A tyrosine on one helix of this target lay between two loops of a designed nanobody, with a leucine from each resting against it. The target is a four helix bundle protein from Bacteroidota, possibly one domain of a larger chain. All structures and binding changes described here were computed, not measured.

The target sequence: MATIQSFEDLKVWQKSRILCNEIFDLITTGKFSKDFALVDQINKSSGSVMDNIAEGFGRMGNKEFINFLTYTYGSALECKSQLYRALDRKYMSKEKSEELFDLIEEIKKMTNALISYLGHSDLKGQKFKVRDNKKG

The starting nanobody: EVQLVESGGGLVQAGGSLRLSCAASGFTSNDYLRTWYRQAPGKEREWVAAITSEGISNYADSVKGRFTISRDNSKNTVYLQMNSLKPEDTAVYYCNVLELIGGGRLAEYWGQGTQVTVSS

Predicted structure:
Amino acid sequence: MATIQSFEDLKVWQKSRILCNEIFDLITTGKFSKDFALVDQINKSSGSVMDNIAEGFGRMGNKEFINFLTYTYGSALECKSQLYRALDRKYMSKEKSEELFDLIEEIKKMTNALISYLGHSDLKGQKFKVRDNKKG
Amino acid sequence: EVQLVESGGGLVQAGGSLRLSCAASGFTSNDYLRTWYRQAPGKEREWVAAITSEGISNYADSVKGRFTISRDNSKNTVYLQMNSLKPEDTAVYYCNVLELIGGGRLAEYWGQGTQVTVSS
């Protein structure tokens, strides 16, 4: 048992870090490394997955954290879209693409689970359980 | 003292079923996110399913349609009903809790894990 004192303790951040390392290995070798426009795009989108978790955690409230987690979710989708372009341009094997797609899907689902929890818990954590209508 | 205790693991033949339980004690509320993870030998720990205090559940694609997560708030227990088990489901299954503890901070708790082995 441990209190999460920093964003490094968050499992979703740790998984996002793995994604970023995998993307780095992919974009620095072979033909992919010479597609400067796609390299720049995917480096930014994968970094945003990781960085938005960290920034949202650093904010002082659930609503701010949720907002940044929705950016993480969107960046994960953007990264996946860019990986399809990399696959179509034959920058990676189909097997490697399936591994990365699985990792991205895992991150998305972990992120969505956390968003759902934080959206409901903000009201409950302060009072008795109260259901509220809000987008989540 | 907060504790998570998993139970229900074991050896089962492919196609069979198991029901895992994760009992939580020592919490001051029941408003927390419950997650099952699993880890096969030589692999990274894998997110399997999660359920919120409101009963909103989500599943990894590899288990969707075969596994069902549920909770019984009166017993502070979360269940993972695992049907149509496959050898690739073999892993140590871990119960995880995330809890907001005020000031925007989170507490994370892990159980010790329960072994699930699916033979062909």

Numbering runs sequentially along each chain, without an antibody scheme. The tyrosine was the target's Tyr117, met by the binder's Leu33 in CDR1 and Leu100 in CDR3. Further along CDR3, Leu106 and Glu108 paired backbones with the target's N-terminus, while framework Trp47 lay against the target's Glu106, Lys109 and Met110. Each variant was made from the template, meaning the best design so far. Replaced residues always belong to the binder, and their contact partners to the target.

The first variant combined E54D and I56T in CDR2, where Glu54 rested against His120 and Ile56 had no steady partner. It ranked about level with the template, which was kept. Asp54 still reached His120 and Thr56 only grazed Ser116, so a shorter acid seemed adequate here.

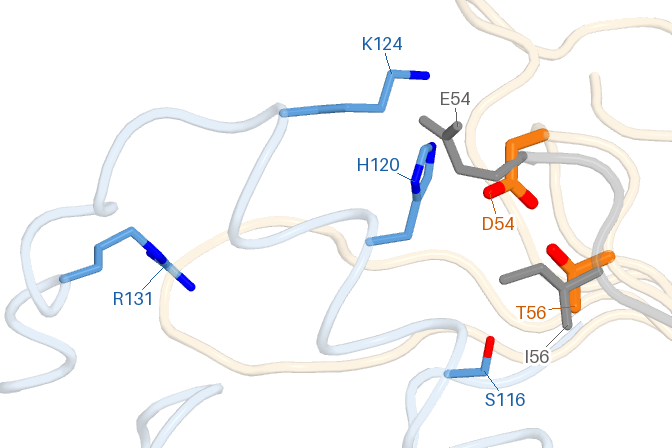
E54D and I56T near Ser116 and His120, with old side chains gray, new ones orange and target residues blue. These views use one predicted model apiece and draw its polar contacts as dashes; the text goes by what most predictions agree on, which may be fewer bonds.

Next came L33F, Y59D, L98V and E108Q. Leu33 had touched Ala113 and Tyr117, Tyr59 had a backbone hydrogen bond with Lys109, Leu98 brushed Ile4, Leu114 and Tyr117, and Glu108 met Ala2 and Ile4. The variant was predicted to bind far worse. It could not be placed reliably on the target, so crowding by the new phenylalanine was only one possible cause.

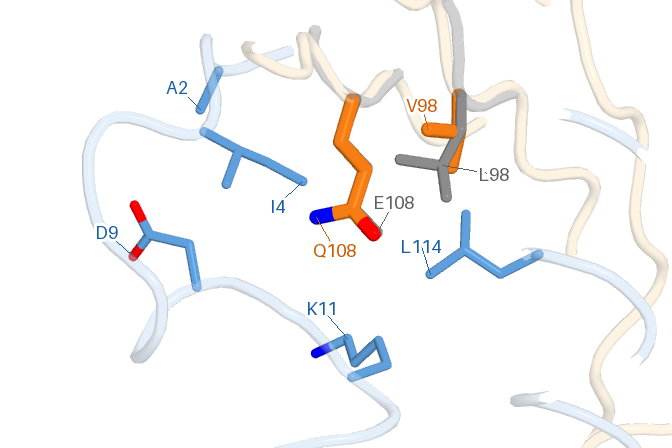
E108Q and L98V overlaid on the template's pose, near the target's Ala2, Ile4 and Leu114.

T52F, E54D, N58A and I101V changed residues that had contacted Ser116, His120, Lys109 and Thr3 respectively, the first and last only lightly. This set ranked far lower and gave no dependable structure. Since E54D had been tolerated before, the other replacements or their combination were likelier causes.

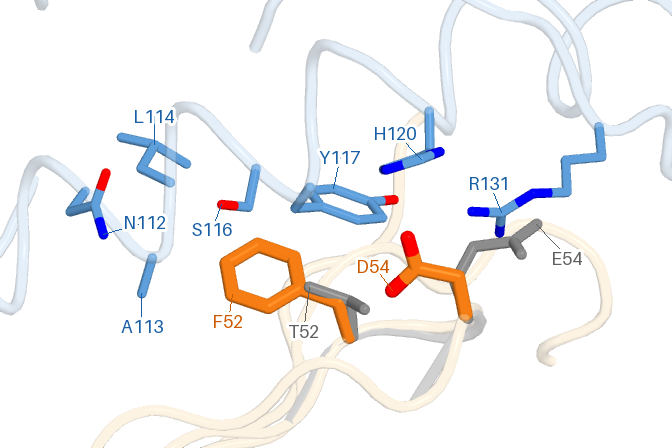
E54D and T52F on the template's pose, beside the target's Ser116, Tyr117 and His120.

T52F was then paired with L106Y. Thr52 had only skimmed Ser116, whereas Leu106 held Ile4 through both backbone and side chain. Predicted binding was much worse, and the arrangement was uncertain. Either aromatic ring may have needed more room than was available.

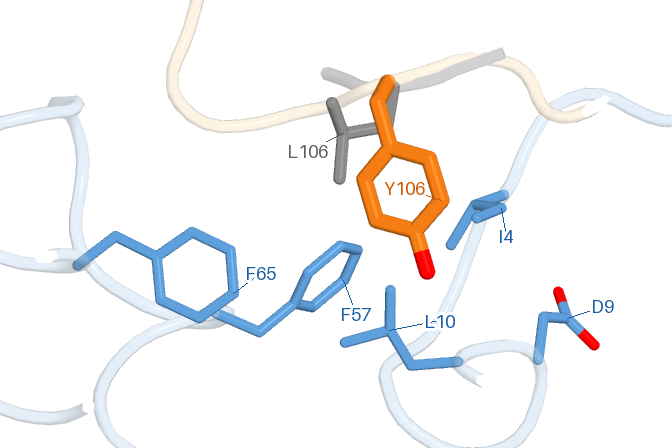
L106Y on the template's pose, among the target's Ile4, Leu10 and Phe65.

D31Y and E54L replaced two acids: Asp31, hydrogen bonded to Tyr117 and Ser121, and Glu54, next to His120. The pair ranked far below the template, with no clear placement. Hydrophobic groups may have been a poor match for this polar end of the helix.

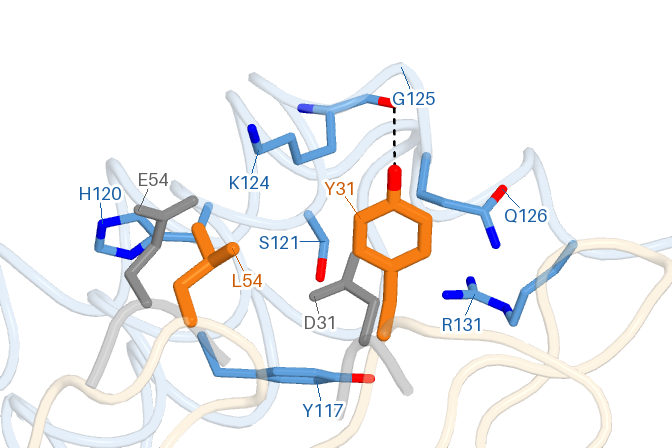
D31Y and E54L near the target's Tyr117, His120, Ser121 and Lys124.

Another variant carried N30Q, L100N, I101L and L106T. Asn30 had no steady contact and Ile101 brushed Thr3, but Leu100 nestled among Asn62, Tyr117, Leu118 and Ser121, and Leu106 covered Ile4. It was predicted to bind much worse. No trustworthy complex emerged, plausibly because two leucines gave way to polar groups less suited to burial.

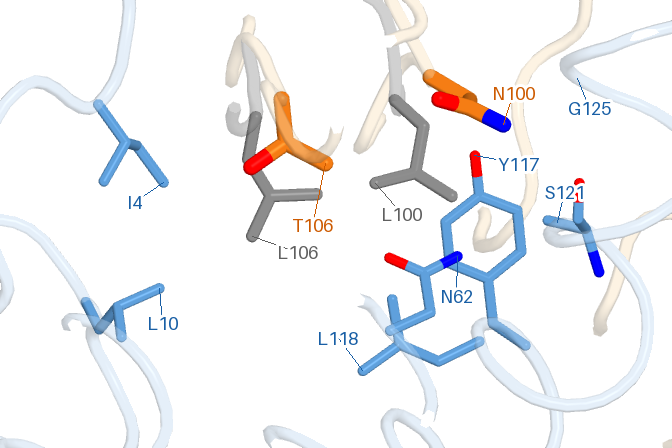
L100N and L106T on the template's pose, with the target's Ile4, Asn62 and Tyr117.

L33Y, S53N, E108S and Y109F followed. Leu33 had lain against Ala113 and Tyr117, Ser53 was free, Glu108 met Ala2 and Ile4, and Tyr109 leaned on Met1. The ranking fell steeply. Without a reliable structure, added bulk at position 33 could not be separated from changes facing the target's N-terminus.

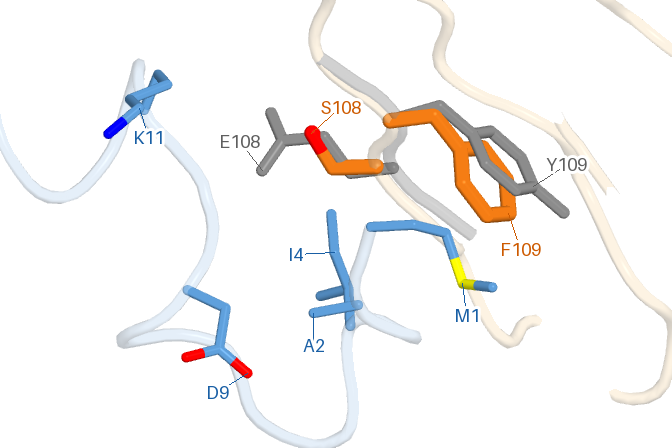
E108S and Y109F on the template's pose, by the target's Met1, Ala2, Ile4 and Lys11.

L33M and E54Y altered the leucine on Ala113 and Tyr117 and the glutamate on His120. This variant ranked far lower. Yet Met33 kept both partners and added Leu114, and Tyr54 still touched His120, so the contacts did not explain the drop.

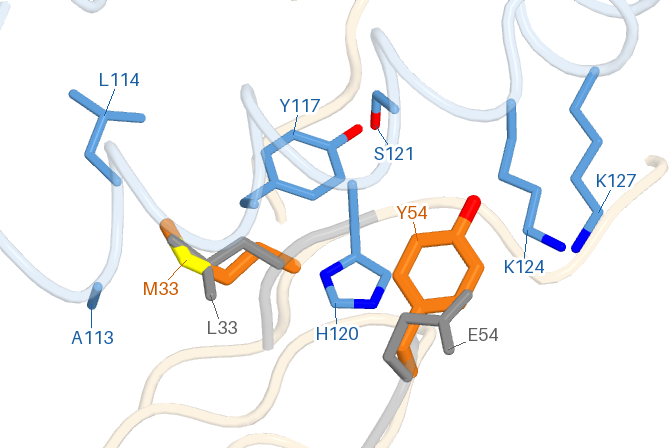
L33M and E54Y with the target's Ala113, Leu114, Tyr117 and His120.

L33I, L100F, L106M and Y109W reshaped both leucines around Tyr117, the leucine on Ile4 and the tyrosine on Met1. The prediction was for far worse binding, with no settled geometry. All the new residues were hydrophobic, which suggested that shape mattered as well as greasiness.

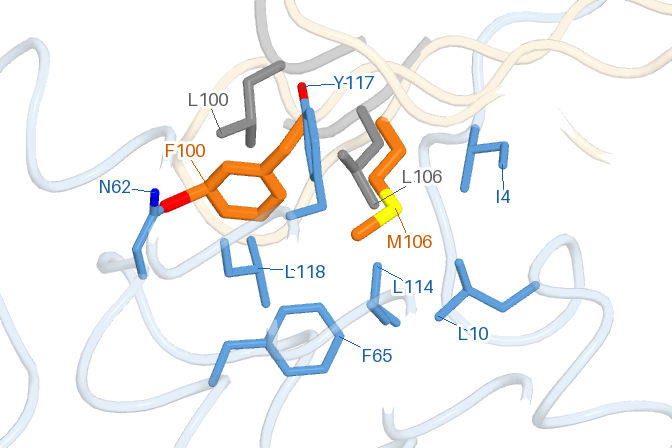
L106M and L100F near the target's Ile4, Phe65, Tyr117 and Leu118.

L33I also appeared with S53E, changing the neighbor of Ala113 and Tyr117 and a serine without a partner. The variant ranked much lower and its position was unresolved. Isoleucine branches closer to the backbone than leucine and may have fitted badly, though the new charge could also have contributed.

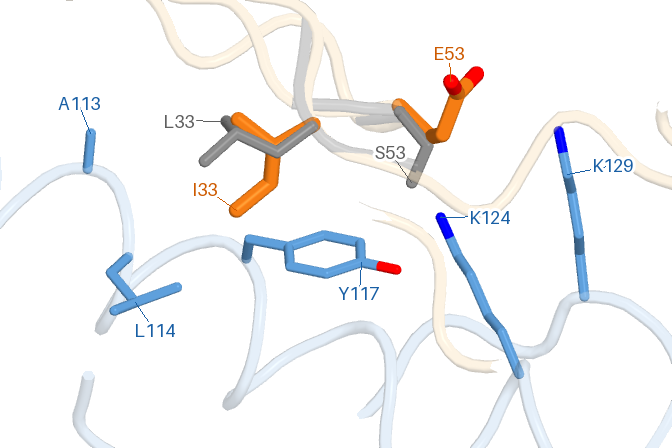
L33I and S53E on the template's pose, near the target's Ala113, Tyr117 and Lys124.

N58D and G102R replaced an asparagine lying against Lys109 and a glycine with no steady contact. The pair was predicted to bind better and became the template. Asp58 kept the packing and added a salt bridge to Lys109, while Arg102 found no partner. Elsewhere, the binder's Arg105 gained contact with Thr3 and its Tyr37 left Lys11. An acid of nearly the same shape beside a lysine was the likeliest explanation, although neither replacement was tested alone.

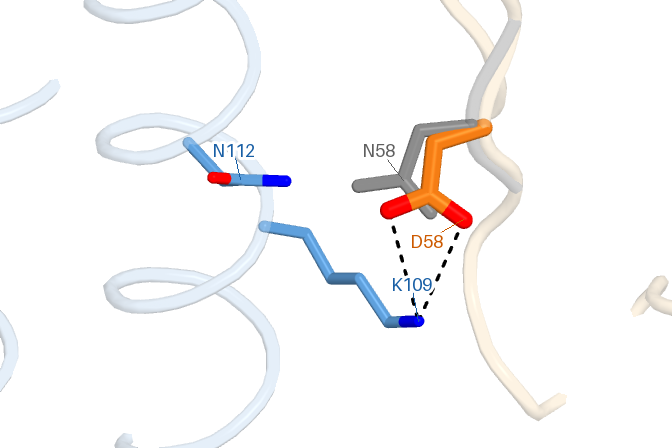
N58D beside the target's Lys109 and Asn112.

E54D and E99Q were made on this new template, where Glu54 touched His120 and also formed a salt bridge with Lys124, and Glu99 grazed Tyr117. They ranked far lower, without a credible complex. The shorter acid, tolerated earlier, may have fallen short of Lys124, or losing the charge at position 99 may have disturbed CDR3.

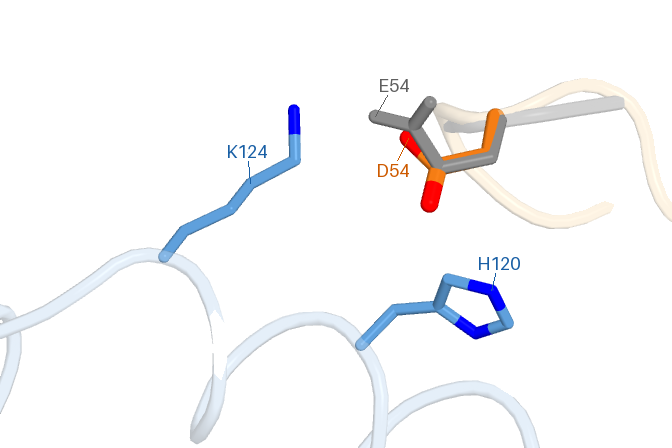
E54D on the template's pose, with the target's His120 and Lys124.

E54Y and G104I changed that same glutamate and a CDR3 glycine that had no steady partner. Binding was predicted to be much worse, and placement was doubtful. Tyrosine could not supply the salt bridge, and isoleucine may have restricted a bend that glycine allowed.

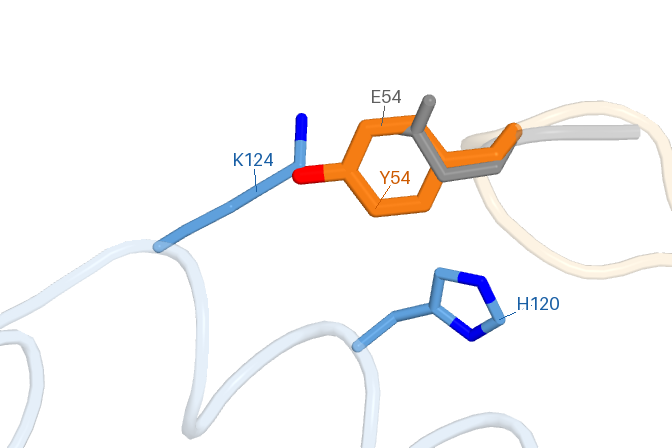
E54Y on the template's pose, facing the target's His120 and Lys124.

G104L and L106V involved the free glycine and the leucine on Ile4. This variant also ranked far below the template. Its contacts could not be established, but a stiffer loop and valine's shorter reach were both plausible costs.

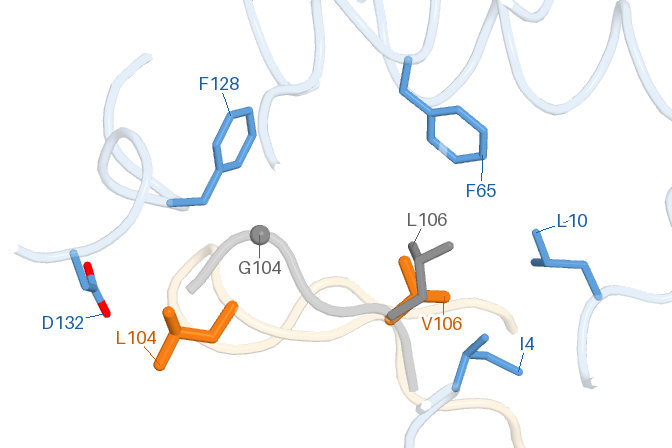
L106V and G104L on the template's pose, near the target's Ile4, Phe65 and Phe128.

Y32H, R102G, R105F and A107V came together. Tyr32 had brushed Tyr117, Arg102 had no partner, Arg105 lay on Thr3 and Ala107 on Met1. The variant ranked higher and took over as the template. His32 and Val107 kept the old partners, the restored Gly102 stayed free, and Phe105 settled against Arg131. The binder's Gly104 now paired backbones with Lys129, and its Leu100 traded Asn62 for Gln126 and Lys127. Its Asp31 lost the bond to Ser121, and its Thr52 lost contact with Tyr117.

CDR3 had thus engaged more of the target's C-terminal loop. Removing two arginines may have eased the approach to that positively charged stretch, and aromatic rings stack well on arginine, but no single replacement could be credited.

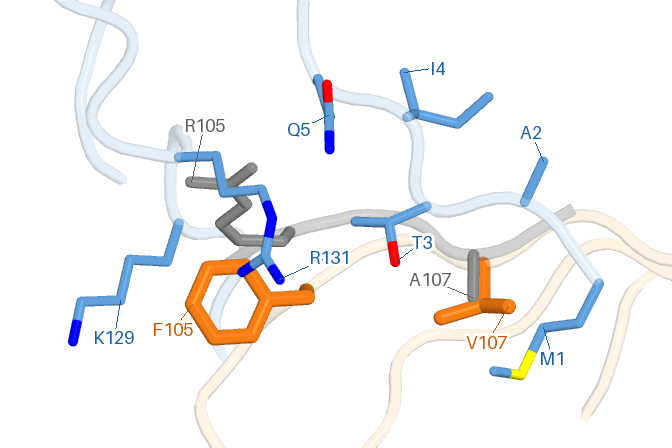
R105F and A107V with the target's Met1, Thr3, Lys129 and Arg131.

F105W and V107F enlarged the residues touching Arg131 and Met1. The result was predicted to bind far worse. Trp105 moved to Gln5 and Phe107 to Thr3. Despite new contacts along the helix, the binder's Gly104 lost Lys129 and its Leu100 lost Gln126 and Phe128, suggesting that the larger rings drew CDR3 away from the target's loop.

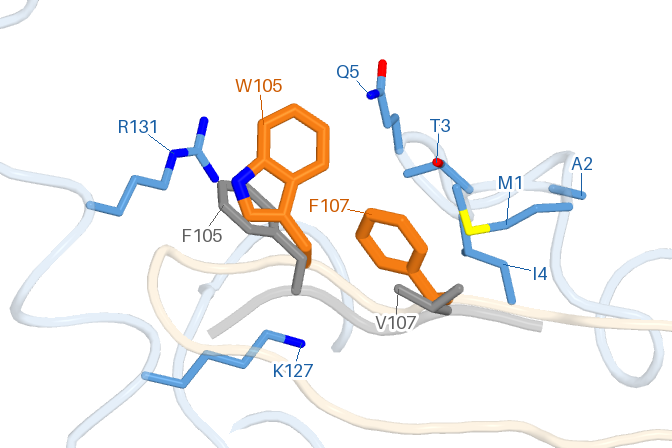
V107F and F105W near the target's Met1, Thr3, Gln5 and Arg131.

D31L and G104Q replaced an aspartate that now formed a salt bridge with Lys124 and the glycine bonded to Lys129. They ranked lower. Leu31 kept the backbone bond with Tyr117 but not the bridge, and Gln104 had no steady contact. The binder also lost its hydrogen bond from Glu54 to His120 and its packing from Leu100 onto Gln126 and Lys127. Either replacement could have loosened this end of the interface.

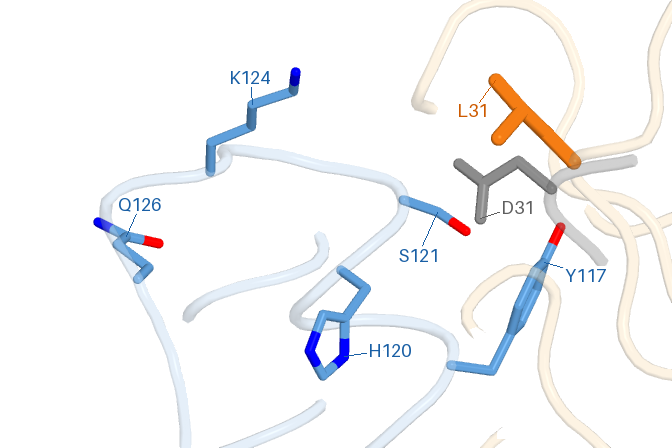
D31L beside the target's Tyr117, Ser121 and Lys124.

G104D and L106V changed the glycine paired with Lys129 and the leucine touching Ile4 and Phe128. Predicted binding was far worse, with no convincing placement. Any attraction to nearby target lysines apparently failed to offset lost flexibility or packing.

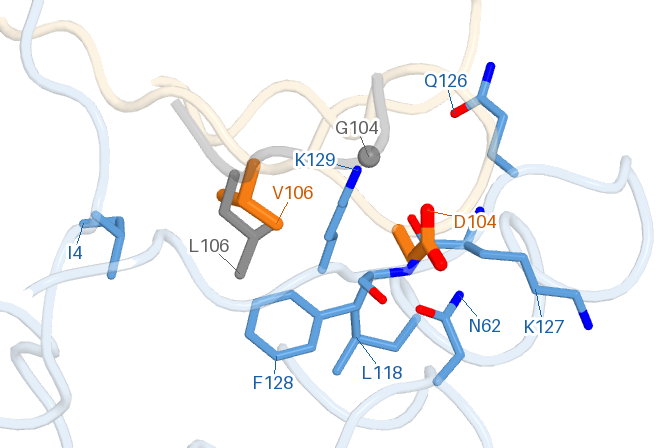
L106V and G104D on the template's pose, with the target's Ile4, Phe128 and Lys129.

The best design overall carried Y32H, N58D, R105F and A107V. It ranked far higher than the start, and its interface was predicted with confidence.

Its sequence: EVQLVESGGGLVQAGGSLRLSCAASGFTSNDHLRTWYRQAPGKEREWVAAITSEGISDYADSVKGRFTISRDNSKNTVYLQMNSLKPEDTAVYYCNVLELIGGGFLVEYWGQGTQVTVSS

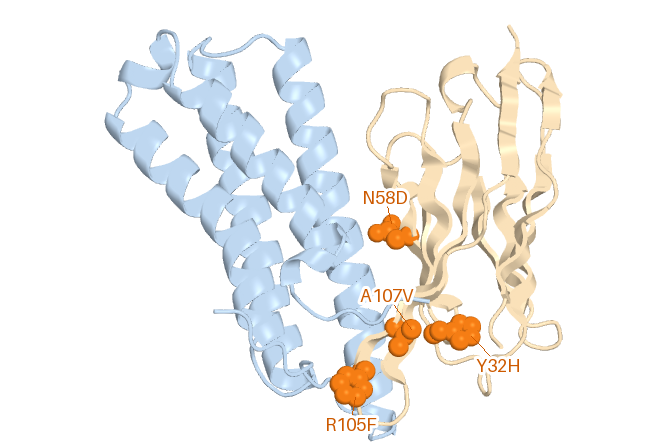
The final complex, with the target pale blue, the binder pale orange and side chains that differ from the start as orange spheres.

The predictions favored a binder built around leucines: Leu33 and Leu100 against the target's Tyr117, and Leu106 against its Ile4 and Phe128. Every variant that changed one ranked far lower, though always with other replacements alongside. The binder's Trp47 on the helix and the backbone pairing of its residues 106 and 108 with the target's N-terminus supported this core.

Around it, the favored design had acids at binder positions 58, 31 and 54, facing the target's Lys109, Lys124 and His120. In CDR3 it had glycine at 104 to pair with Lys129, phenylalanine at 105 against Arg131, and a modest hydrophobic residue at 107 against Met1. The predictions argued against reshaping the leucines, trading the acids for hydrophobic groups, giving position 104 a side chain, putting a ring at 52, or enlarging 105 and 107 further together.